Antibody Fv recognition of a mixed hydrophobic and charged surface on a bacterial sorting domain

The target was the secretion system C-terminal sorting domain-containing protein from Ignavibacteria, possibly one domain of a longer chain. Its binding site posed a mixed chemical problem. Greasy side chains such as I15, F52, F87, I95 and V96 lay beside charged ones, among them D13, K50 and E93, so a binder had to cover the first without leaving the second unanswered. Structures and outcomes alike were computed, and nothing here was measured in a binding experiment.

Target sequence: MTFPEDPLVDVKDDISSEYDYFLFQNYPNPFNPITTIKYSIKHSGFVSLKVFDILGREIASLVSDVQPEGNHSYIFDGQNLTSGVYFISLTVEGIVISSKMIVAK

The binder was an antibody Fv, with residues numbered sequentially along each chain as shown.

Starting heavy and light chains: VH: QVQLQQSGAELSKPGASVKMSCKASGYNFLRHETHWIKQRPGQGLEWIGYILPFFGGTEYNQNFKDKATLTADKSSSTAYMELSSLTSEDSAVYYCARLNARSSYWGQGTTLTVSS VL: DIQLTQSPSSLAVSAGDNVTMSCKSSQSYPGERGLKNLMAWYQQKPGQSPKLLIYWGKKRYSGVPDRFTGSGSGTDFTLTISRVQVEDLAIYYCHQQNGLQTFGGGTKLEIK

The predicted pose of the binder on its target:
Amino acid sequence: MTFPEDPLVDVKDDISSEYDYFLFQNYPNPFNPITTIKYSIKHSGFVSLKVFDILGREIASLVSDVQPEGNHSYIFDGQNLTSGVYFISLTVEGIVISSKMIVAK
Amino acid sequence: QVQLQQSGAELSKPGASVKMSCKASGYNFLRHETHWIKQRPGQGLEWIGYILPFFGGTEYNQNFKDKATLTADKSSSTAYMELSSLTSEDSAVYYCARLNARSSYWGQGTTLTVSS
Amino acid sequence: DIQLTQSPSSLAVSAGDNVTMSCKSSQSYPGERGLKNLMAWYQQKPGQSPKLLIYWGKKRYSGVPDRFTGSGSGTDFTLTISRVQVEDLAIYYCHQQNGLQTFGGGTKLEIK
């Protein structure tokens, strides 16, 4: 079963805040061991960027602070992860957008 | 229309546990943090923590991490808070809320009374 | 952790008066280039849940009358209510969400 609420497909679901934020597909994907995560926010706000495994367990907390509006980029090192599917979670102002990333060792 | 409907009043004894609920409707429950706030009679608002149902992730006010446990049922769009080892200090109204920087929606509150 | 200190703790005024209440933060806003003020003000009437009045320090939430004005920067923020009406009887809380959520202790407004 695919991730039921694929953030890339659902980018327009949340009419209240969704147009203010978006999460790009990480590149490269699949990756080994380095990928770049990019996102954009329209208004300064508190940003939480995290990685989860397929069981919903938090693997890493990459960003957790107030960020200015504009484009942002994070270089993620998956060296200590096993091959498989992981989820990138971008939460801005209490609303989450998620994307799937694939580690292929 | 965004609504948060909380469970009814609770009467408990010291040392017991209680679990209260917050049913969300009118929005995508999975994608929004659900926050919990305590208010003792005649006192101010005290933030307990939140749950983000999409992954089940939680954050807690340090003062509550040994007191409160936050969970959610995705299929019923319901958030839960369990309070353990109850004392009279836990007697309060407990709110659930959807807090976004530019909007907020609050449940009606659940009154908990802890008495011997 | 950010502390929010509100003053006065209470005040009583006549209908038609203008009132100002203060919220002081233990951390400065704006502290960095391009960052938005994440200060908010809430109104809680007796027996009711809190309701959002002001967000981003000064923006009125939908449906909030223009007699409610938020202002301030750095560590000092104010809520001003012009031409206070009887229905404004409430406790007013400031609130911030730079990570964890913090509420001030509240200012109780009474109408004589």
């Amino acid at each position: 079963m695919t991730f039921p609420e694929d953030p890339l497909v659902d980018v327009k679901d949340d009419i209240s805040s969704e147009y203010d934020y978006f999460l790009f597909q990480n590149y490269p994907n699949p990756f080994n061991p380095i990928t770049t995560i990019k996102y954009s926010i329209k208004h300064s706000g508190f940003v939480s960027l995290k990685v989860f495994d397929i069981l919903g367990r938090e693997i890493a907390s990459l960003v957790s602070d107030v960020q200015p509006e504009g484009n942002h980029s994070y270089i993620f090192d998956g060296q200590n992860l096993t091959s498989g599917v992981y989820f990138i979670s971008l939460t801005v102002e209490g609303i989450v957008i998620s994307s799937k990333m694939i580690v292929a060792k | 229309q965004v609504q948060l409907q909380q469970s009814g009043a609770e009467l408990s004894k010291p040392g017991a546990s209680v679990k209260m609920s917050c049913k969300a409707s009118g929005y995508n429950f999975l994608r929004h943090e659900t926050h919990w706030i305590k208010q003792r009679p005649g006192q101010g608002l005290e933030w307990i923590g939140y749950i983000l149902p999409f992954f089940g992730g939680t954050e807690y006010n340090q003062n509550f991490k040994d007191k409160a446990t936050l969970t959610a049922d995705k299929s019923s769009s319901t958030a839960y808070m369990e309070l353990s080892s109850l004392t009279s200090e836990d007697s309060a109204v407990y709110y659930c809320a959807r807090l976004n920087a530019r909007s907020s929606y609050w449940g009606q509150g659940t009154t908990l009374t802890v008495s011997s | 952790d950010i502390q929010l200190t509100q003053s006065p703790s209470s005040l009583a005024v006549s209908a038609g008066d203008n009132v100002t209440m203060s919220c002081k933060s233990s951390q400065s806003y704006p502290g960095e280039r391009g960052l938005k003020n994440l200060m908010a003000w809430y109104q809680q009437k007796p027996g009711q849940s809190p309701k959002l009045l002001i967000y981003w320090g000064k923006k009125r939430y939908s449906g909030v009358p223009d007699r409610f004005t938020g202002s301030g920067s750095g560590t000092d923020f104010t809520l001003t209510i012009s031409r206070v009406q009887v229905e404004d009887l409430a406790i007013y809380y400031c609130h911030q969400q730079n990570g964890l959520q913090t509420f001030g202790g509240g200012t109780k407004l009474e109408i004589k």

The first candidate carried the heavy-chain mutation H32F in CDR-H1. It came out behind the starting design in the prediction, so the start remained the best design so far. H32 had rested against target I95; F32 kept that contact and added I15. The contacts therefore do not explain the loss.

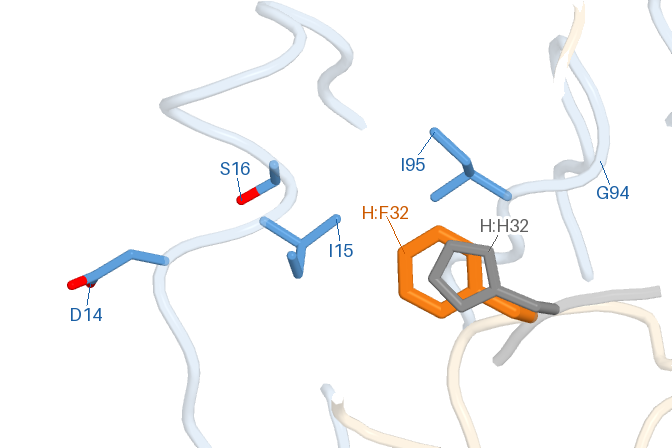
Heavy H32F near target residues I15 and I95, with the old side chain in gray, the new one in orange and the target in blue. Dashes in these pictures mark polar contacts in a single prediction; the text goes by what most predictions agree on, which may be fewer bonds.

The next candidate carried light G99Y, in CDR-L3. Predicted affinity decreased by a wide margin, and the mutation was not kept. G99 had made only slight contact with target F46, and no reliable structure was obtained for the variant. A large, rigid ring where there had been no side chain may have crowded this spot.

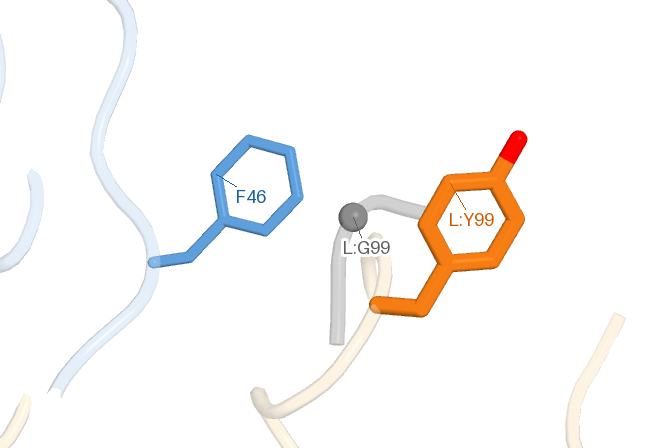
Light G99Y near target residue F46.

Three mutations came together in the following candidate: heavy L30V and R31Y, both in CDR-H1, and light W56V in CDR-L2. It fell far behind in the prediction, leaving the best design so far unchanged. R31 had formed a salt bridge with target D10 and hydrogen bonds to the backbone of V96, while L30 grazed V96 and W56 lay against H43. The variant's contacts could not be modelled reliably. Tyrosine has no positive charge to offer D10, which may have contributed, but the three effects cannot be separated.

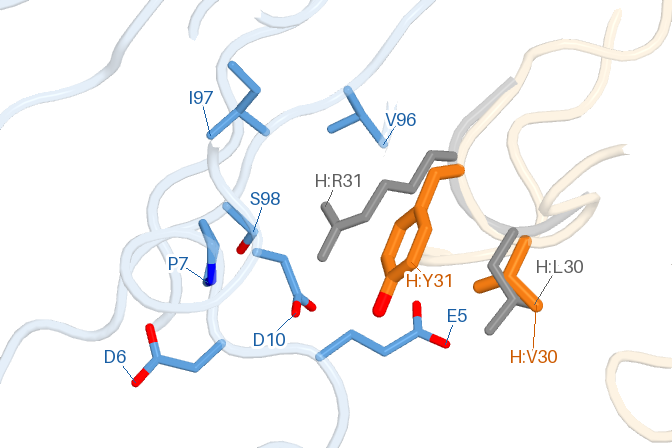
Heavy R31Y and L30V near target residues D10 and V96, with the variant laid onto the earlier design's pose.

Another candidate combined heavy F55Y in CDR-H2 with light G34I in CDR-L1 and light G99S in CDR-L3. It was predicted to weaken binding severely, and the starting design still led. F55 had sat against target F52, F87 and S89; G34 and G99 had made only marginal contacts. With no dependable pose for the variant, the cause stayed open, though tyrosine's added hydroxyl may have suited the greasy surroundings of F52 and F87 poorly.

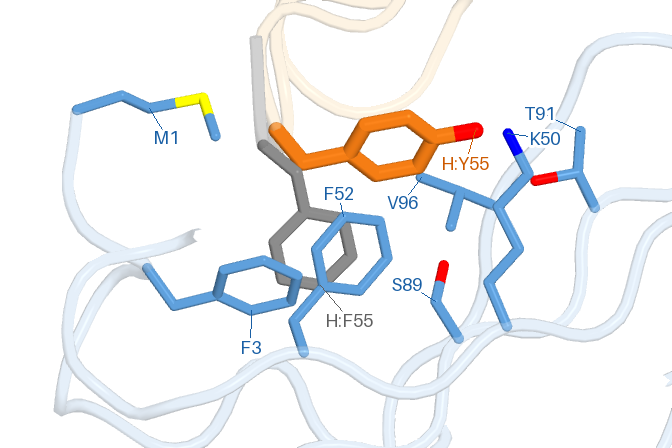
Heavy F55Y near target residues F52 and S89.

Heavy R31F and F54K were then combined with light W56T. This candidate also came out far behind in the prediction, and none of its mutations was carried forward. R31 had paired with D10, F54 had covered V96 and S98, and W56 had touched H43. The new interface could not be placed with confidence. Phenylalanine, like tyrosine before it, cannot replace arginine's charge, a plausible but unisolated part of the loss.

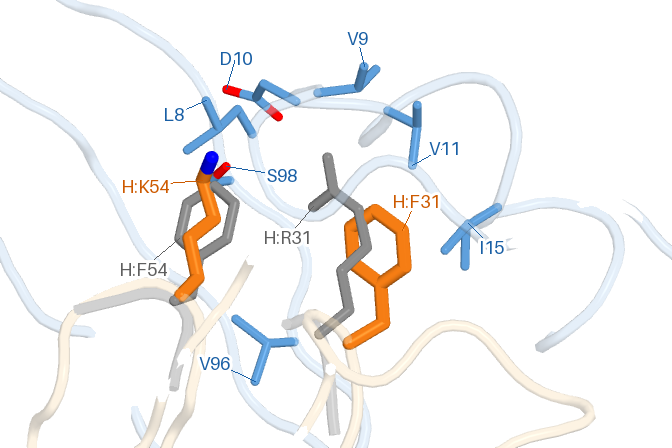
Heavy R31F and F54K near target residues D10, V96 and S98.

A single light-chain mutation, K36E in CDR-L1, defined the next candidate. Predicted affinity dropped sharply, so K36 was retained. This residue had lain against target S44 and hydrogen-bonded to it through its own backbone. Because a glutamate backbone could in principle make the same bond, the known contacts do not account for the damage, and the variant's own pose was unreliable.

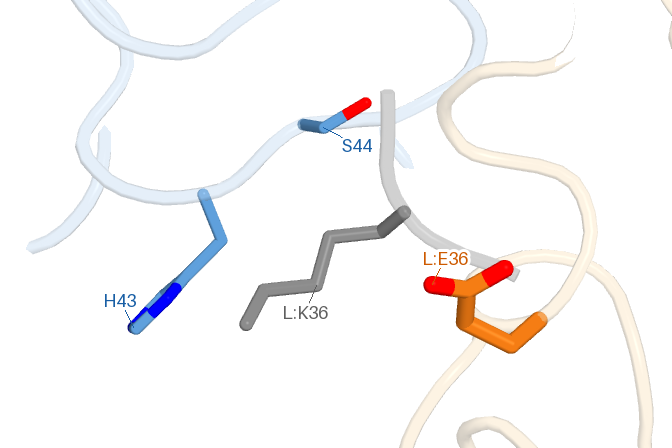
Light K36E near target residues H43 and S44, with the variant laid onto the earlier design's pose.

The candidate that followed joined heavy N100V and A101T, in CDR-H3, to light N98S in CDR-L3. It was ranked behind in the prediction, though not drastically, and the best design so far stood. V100 reached target Y19, T101 kept the contact with E93, and S98 settled against F46. Elsewhere, light R33 gained a salt bridge with E69 and N37 a hydrogen bond to the backbone of S44, while light L35 lost V66, Q67 and P68. These gains and losses do not show which mutation was responsible.

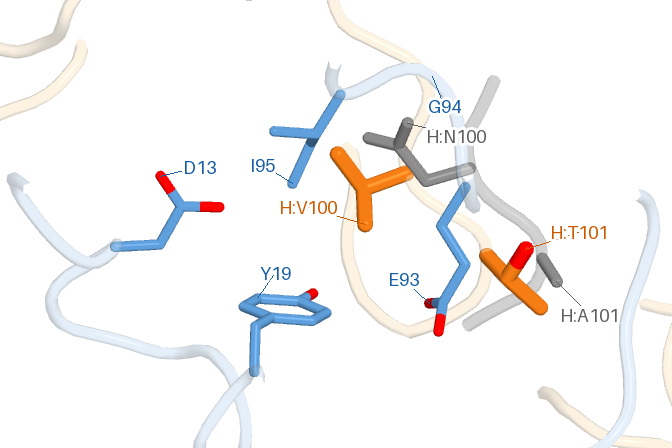
Heavy N100V and A101T near target residues Y19, E93 and I95.

Light G99W placed the largest natural side chain at the CDR-L3 glycine. Like G99Y, it was predicted to weaken binding greatly, and G99 was kept. The original residue had only brushed F46, and no trustworthy pose emerged for tryptophan. Rigid aromatic bulk is again a reasonable suspect.

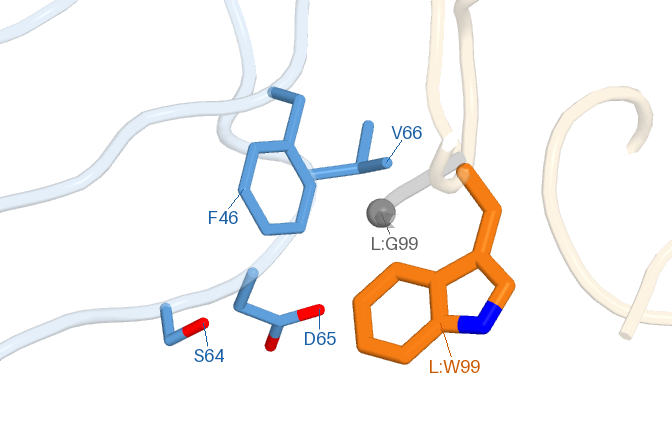
Light G99W near target residues F46 and V66.

Three CDR-H3 mutations, heavy R98L, N100D and R102N, were combined in one candidate. It finished far behind in the prediction and was set aside. R102 had formed a salt bridge with target E93, a hydrogen bond to Y21 and a contact with H43; N100 had only grazed E93, and R98 had no steady target contact. Although the variant's pose was uncertain, removing a positive charge and adding a negative one near E93 would be expected to hurt.

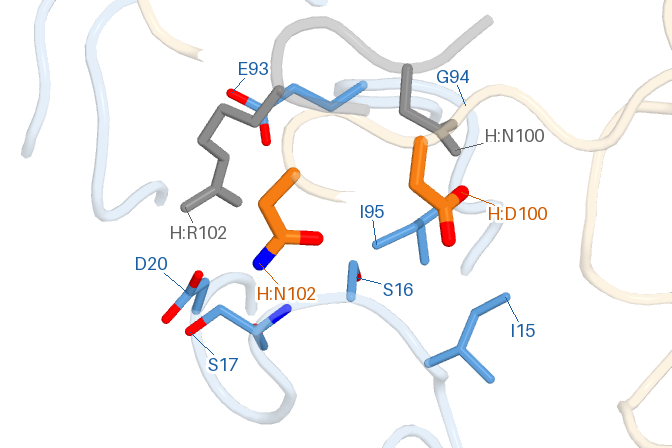
Heavy R102N and N100D near target residues E93 and I95.

Heavy H32L revisited the CDR-H1 position alone. Predicted affinity fell heavily, more than with H32F, and the histidine stayed in place. H32 had packed against I95, but leucine's arrangement could not be modelled confidently. Histidine and phenylalanine both have a flat aromatic ring that leucine lacks, which may be why leucine fared worst.

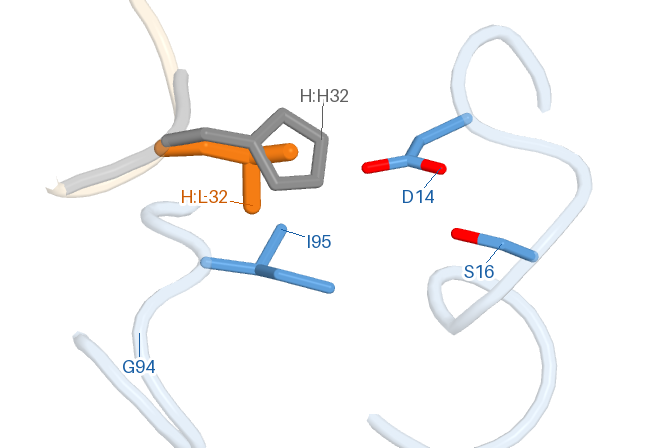
Heavy H32L near target residues G94 and I95, with the variant laid onto the earlier design's pose.

Heavy A101H, in CDR-H3, gave the next candidate. It came out far behind in the prediction, so A101 was retained. The small alanine had sat against target E93. Histidine is much larger and may not have fitted there, but the lack of a confident pose leaves this as an inference.

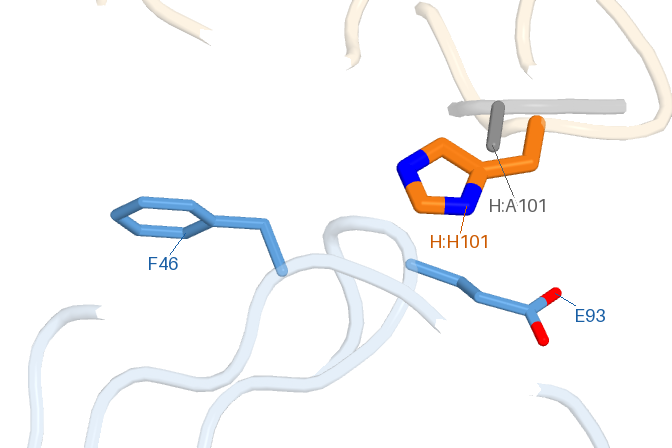
Heavy A101H near target residues F46 and E93.

Light G34L was then introduced alone in CDR-L1. This candidate came out ahead in the prediction and became the best design so far. G34 had made marginal contact with S44, P68 and E69, whereas L34 rested on S44, V66 and P68. The binder's pose shifted: light N37 gained hydrogen bonds to S44 and its backbone, and light L35 gave up V66, Q67 and P68. Leucine's greasy surface probably suited V66 and P68.

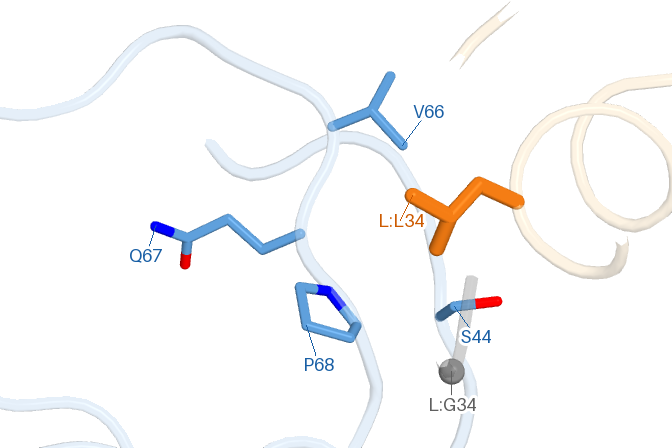
Light G34L near target residues S44, V66 and P68, with the old binder laid onto the new pose.

On this new background, heavy L30V and F55V were combined with light G99L. The candidate was predicted to bind far more weakly, and the G34L design kept its lead. F55 had covered F52, F87 and S89, while L30 and G99 had only touched V96 and F46 lightly. No dependable pose was available. Valine is smaller than phenylalanine and has no ring to set against F52 and F87, a possible contribution among three mutations.

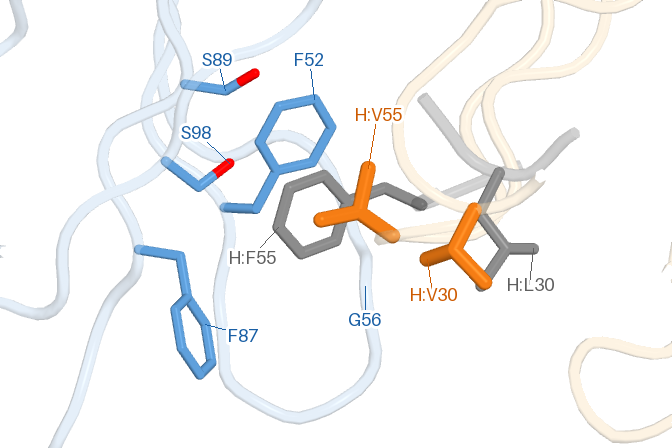
Heavy F55V and L30V near target residues F52, F87 and S89.

A further candidate brought together heavy E59S in CDR-H2, heavy N100K in CDR-H3 and light Y29F in CDR-L1. It was placed far behind in the prediction, and all three original residues remained. E59 had formed a salt bridge with K50, N100 had bonded to the backbone of E93 and rested on I95, and Y29 had touched V66. Serine cannot supply the charge that had answered K50, but the uncertain pose and the accompanying mutations prevent a firm assignment.

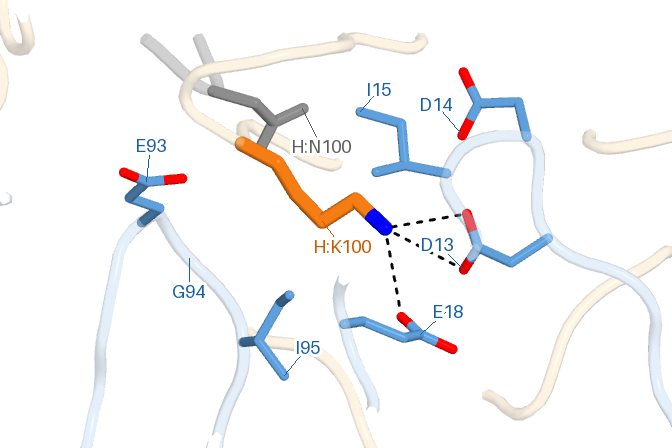
Heavy N100K near target residues E93 and I95.

Heavy H32I was next joined by light L38M and G99Y. Predicted affinity again decreased greatly, and the best design so far was not altered. H32 had packed against I95, L38 against G45 and V66, and G99 had barely met F46. G99Y had already fared badly alone on the starting design, so it may have sufficed here; the contributions of H32I and L38M remain unknown.

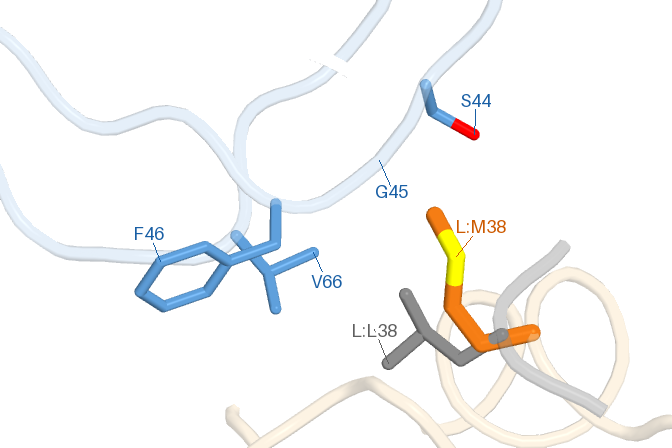
Light L38M near target residues G45 and V66, with the variant laid onto the earlier design's pose.

Heavy H32F returned in the company of two other heavy-chain mutations, E33L in CDR-H1 and N100V in CDR-H3. Together they were predicted to strengthen binding, and all three were carried forward. F32 touched I15 as well as I95; L33 gained T91 while keeping G94 and the backbone hydrogen bond there; V100 exchanged N100's bond at E93 for contact with Y19, still touching I95. F54 lost V96 and S98, and R102 lost its bond to Y21. More greasy surface against I15 and I95 may explain the net gain, but no single mutation can claim it.

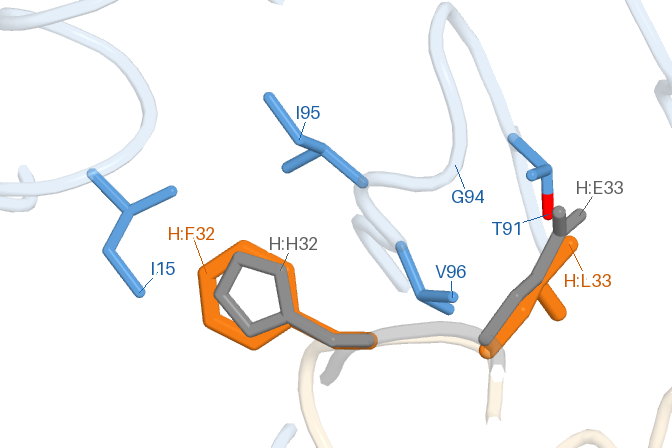
Heavy E33L and H32F near target residues I15, T91, G94 and I95.

The next candidate added heavy L30T in CDR-H1 and heavy L52N and G57D in CDR-H2. It came out ahead in the prediction and replaced the best design so far. T30 still only grazed V96, and N52 kept V96 but gave up F52. D57, where glycine had made no steady contact, formed a salt bridge with K50 and lay against F52, despite the nearby like charge of E58. That new charge pairing is the likeliest source of the gain, although the mutations were not separated.

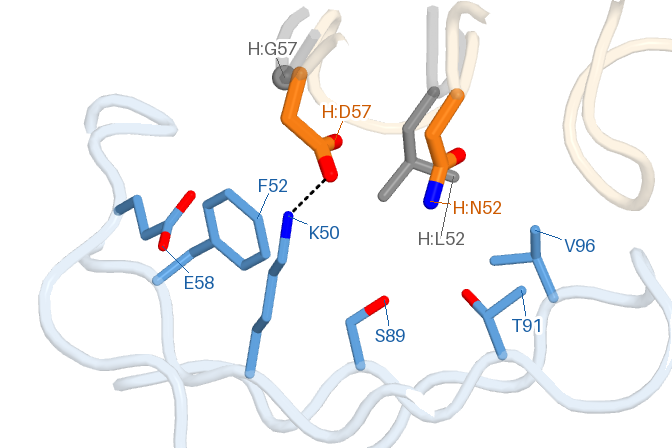
Heavy L52N and G57D near target residues K50, F52, E58 and V96.

Light G99K was tried alone on that design. Predicted affinity was essentially unchanged, and the mutation was not adopted. K99 made firmer contact with F46 than glycine had, without any apparent benefit. Lysine's chain is long but flexible, which may be why it was tolerated where the rigid rings were not.

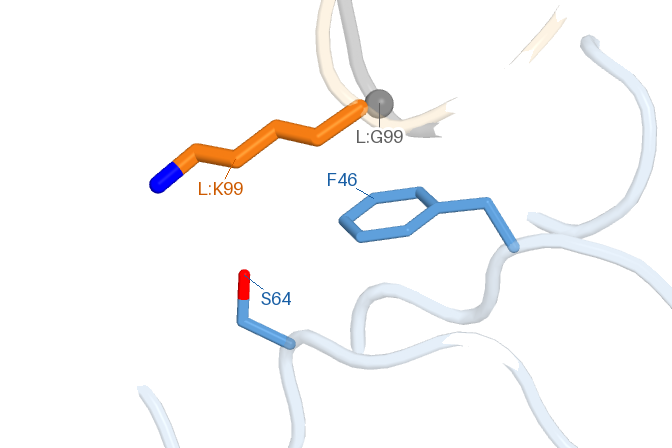
Light G99K near target residues F46 and S64.

The best design overall was therefore the one carrying heavy L30T, H32F, E33L, L52N, G57D and N100V with light G34L. It was predicted to bind far better than the starting design.

Best heavy and light chains: VH: QVQLQQSGAELSKPGASVKMSCKASGYNFTRFLTHWIKQRPGQGLEWIGYINPFFGDTEYNQNFKDKATLTADKSSSTAYMELSSLTSEDSAVYYCARLVARSSYWGQGTTLTVSS VL: DIQLTQSPSSLAVSAGDNVTMSCKSSQSYPGERLLKNLMAWYQQKPGQSPKLLIYWGKKRYSGVPDRFTGSGSGTDFTLTISRVQVEDLAIYYCHQQNGLQTFGGGTKLEIK

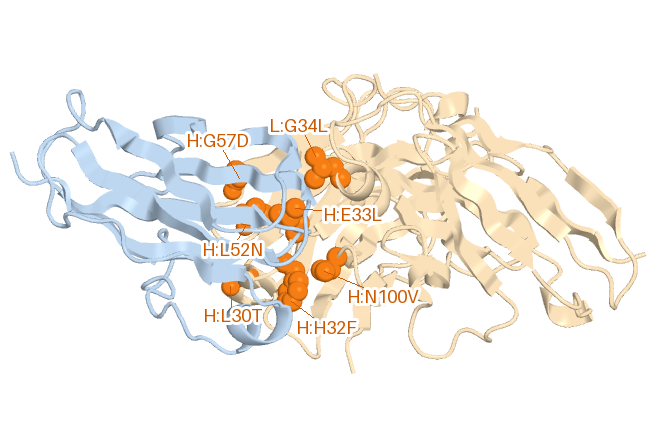
The whole complex, with the target in pale blue, the binder in pale orange and the side chains that differ from the start as orange spheres.

Taken together, the predictions favored a binder that matched each part of this surface in kind. In the heavy chain, position 31 called for arginine, which paired with target D13 in the best design; both aromatic replacements failed, though always in company. Phenylalanine at 32 was favored only alongside L33 and V100, having ranked behind alone on the starting design. Position 55 favored phenylalanine against F52 and F87, and an acid facing K50, such as D57, appeared useful. R102 answered E93 by charge and also bonded to Y19 and Y21, while its neighbor A101 was best left small. In the light chain, leucine at 34 was the clearest single gain, resting on P68 in the best design, with L38 covering G45 and V66 nearby. K36 was best kept, and W56, beside H43, was never replaced successfully, though never tested alone. The predictions advised against tyrosine or tryptophan at light position 99, against losing the positive charge near E93, and against assuming that an added contact means a better binder.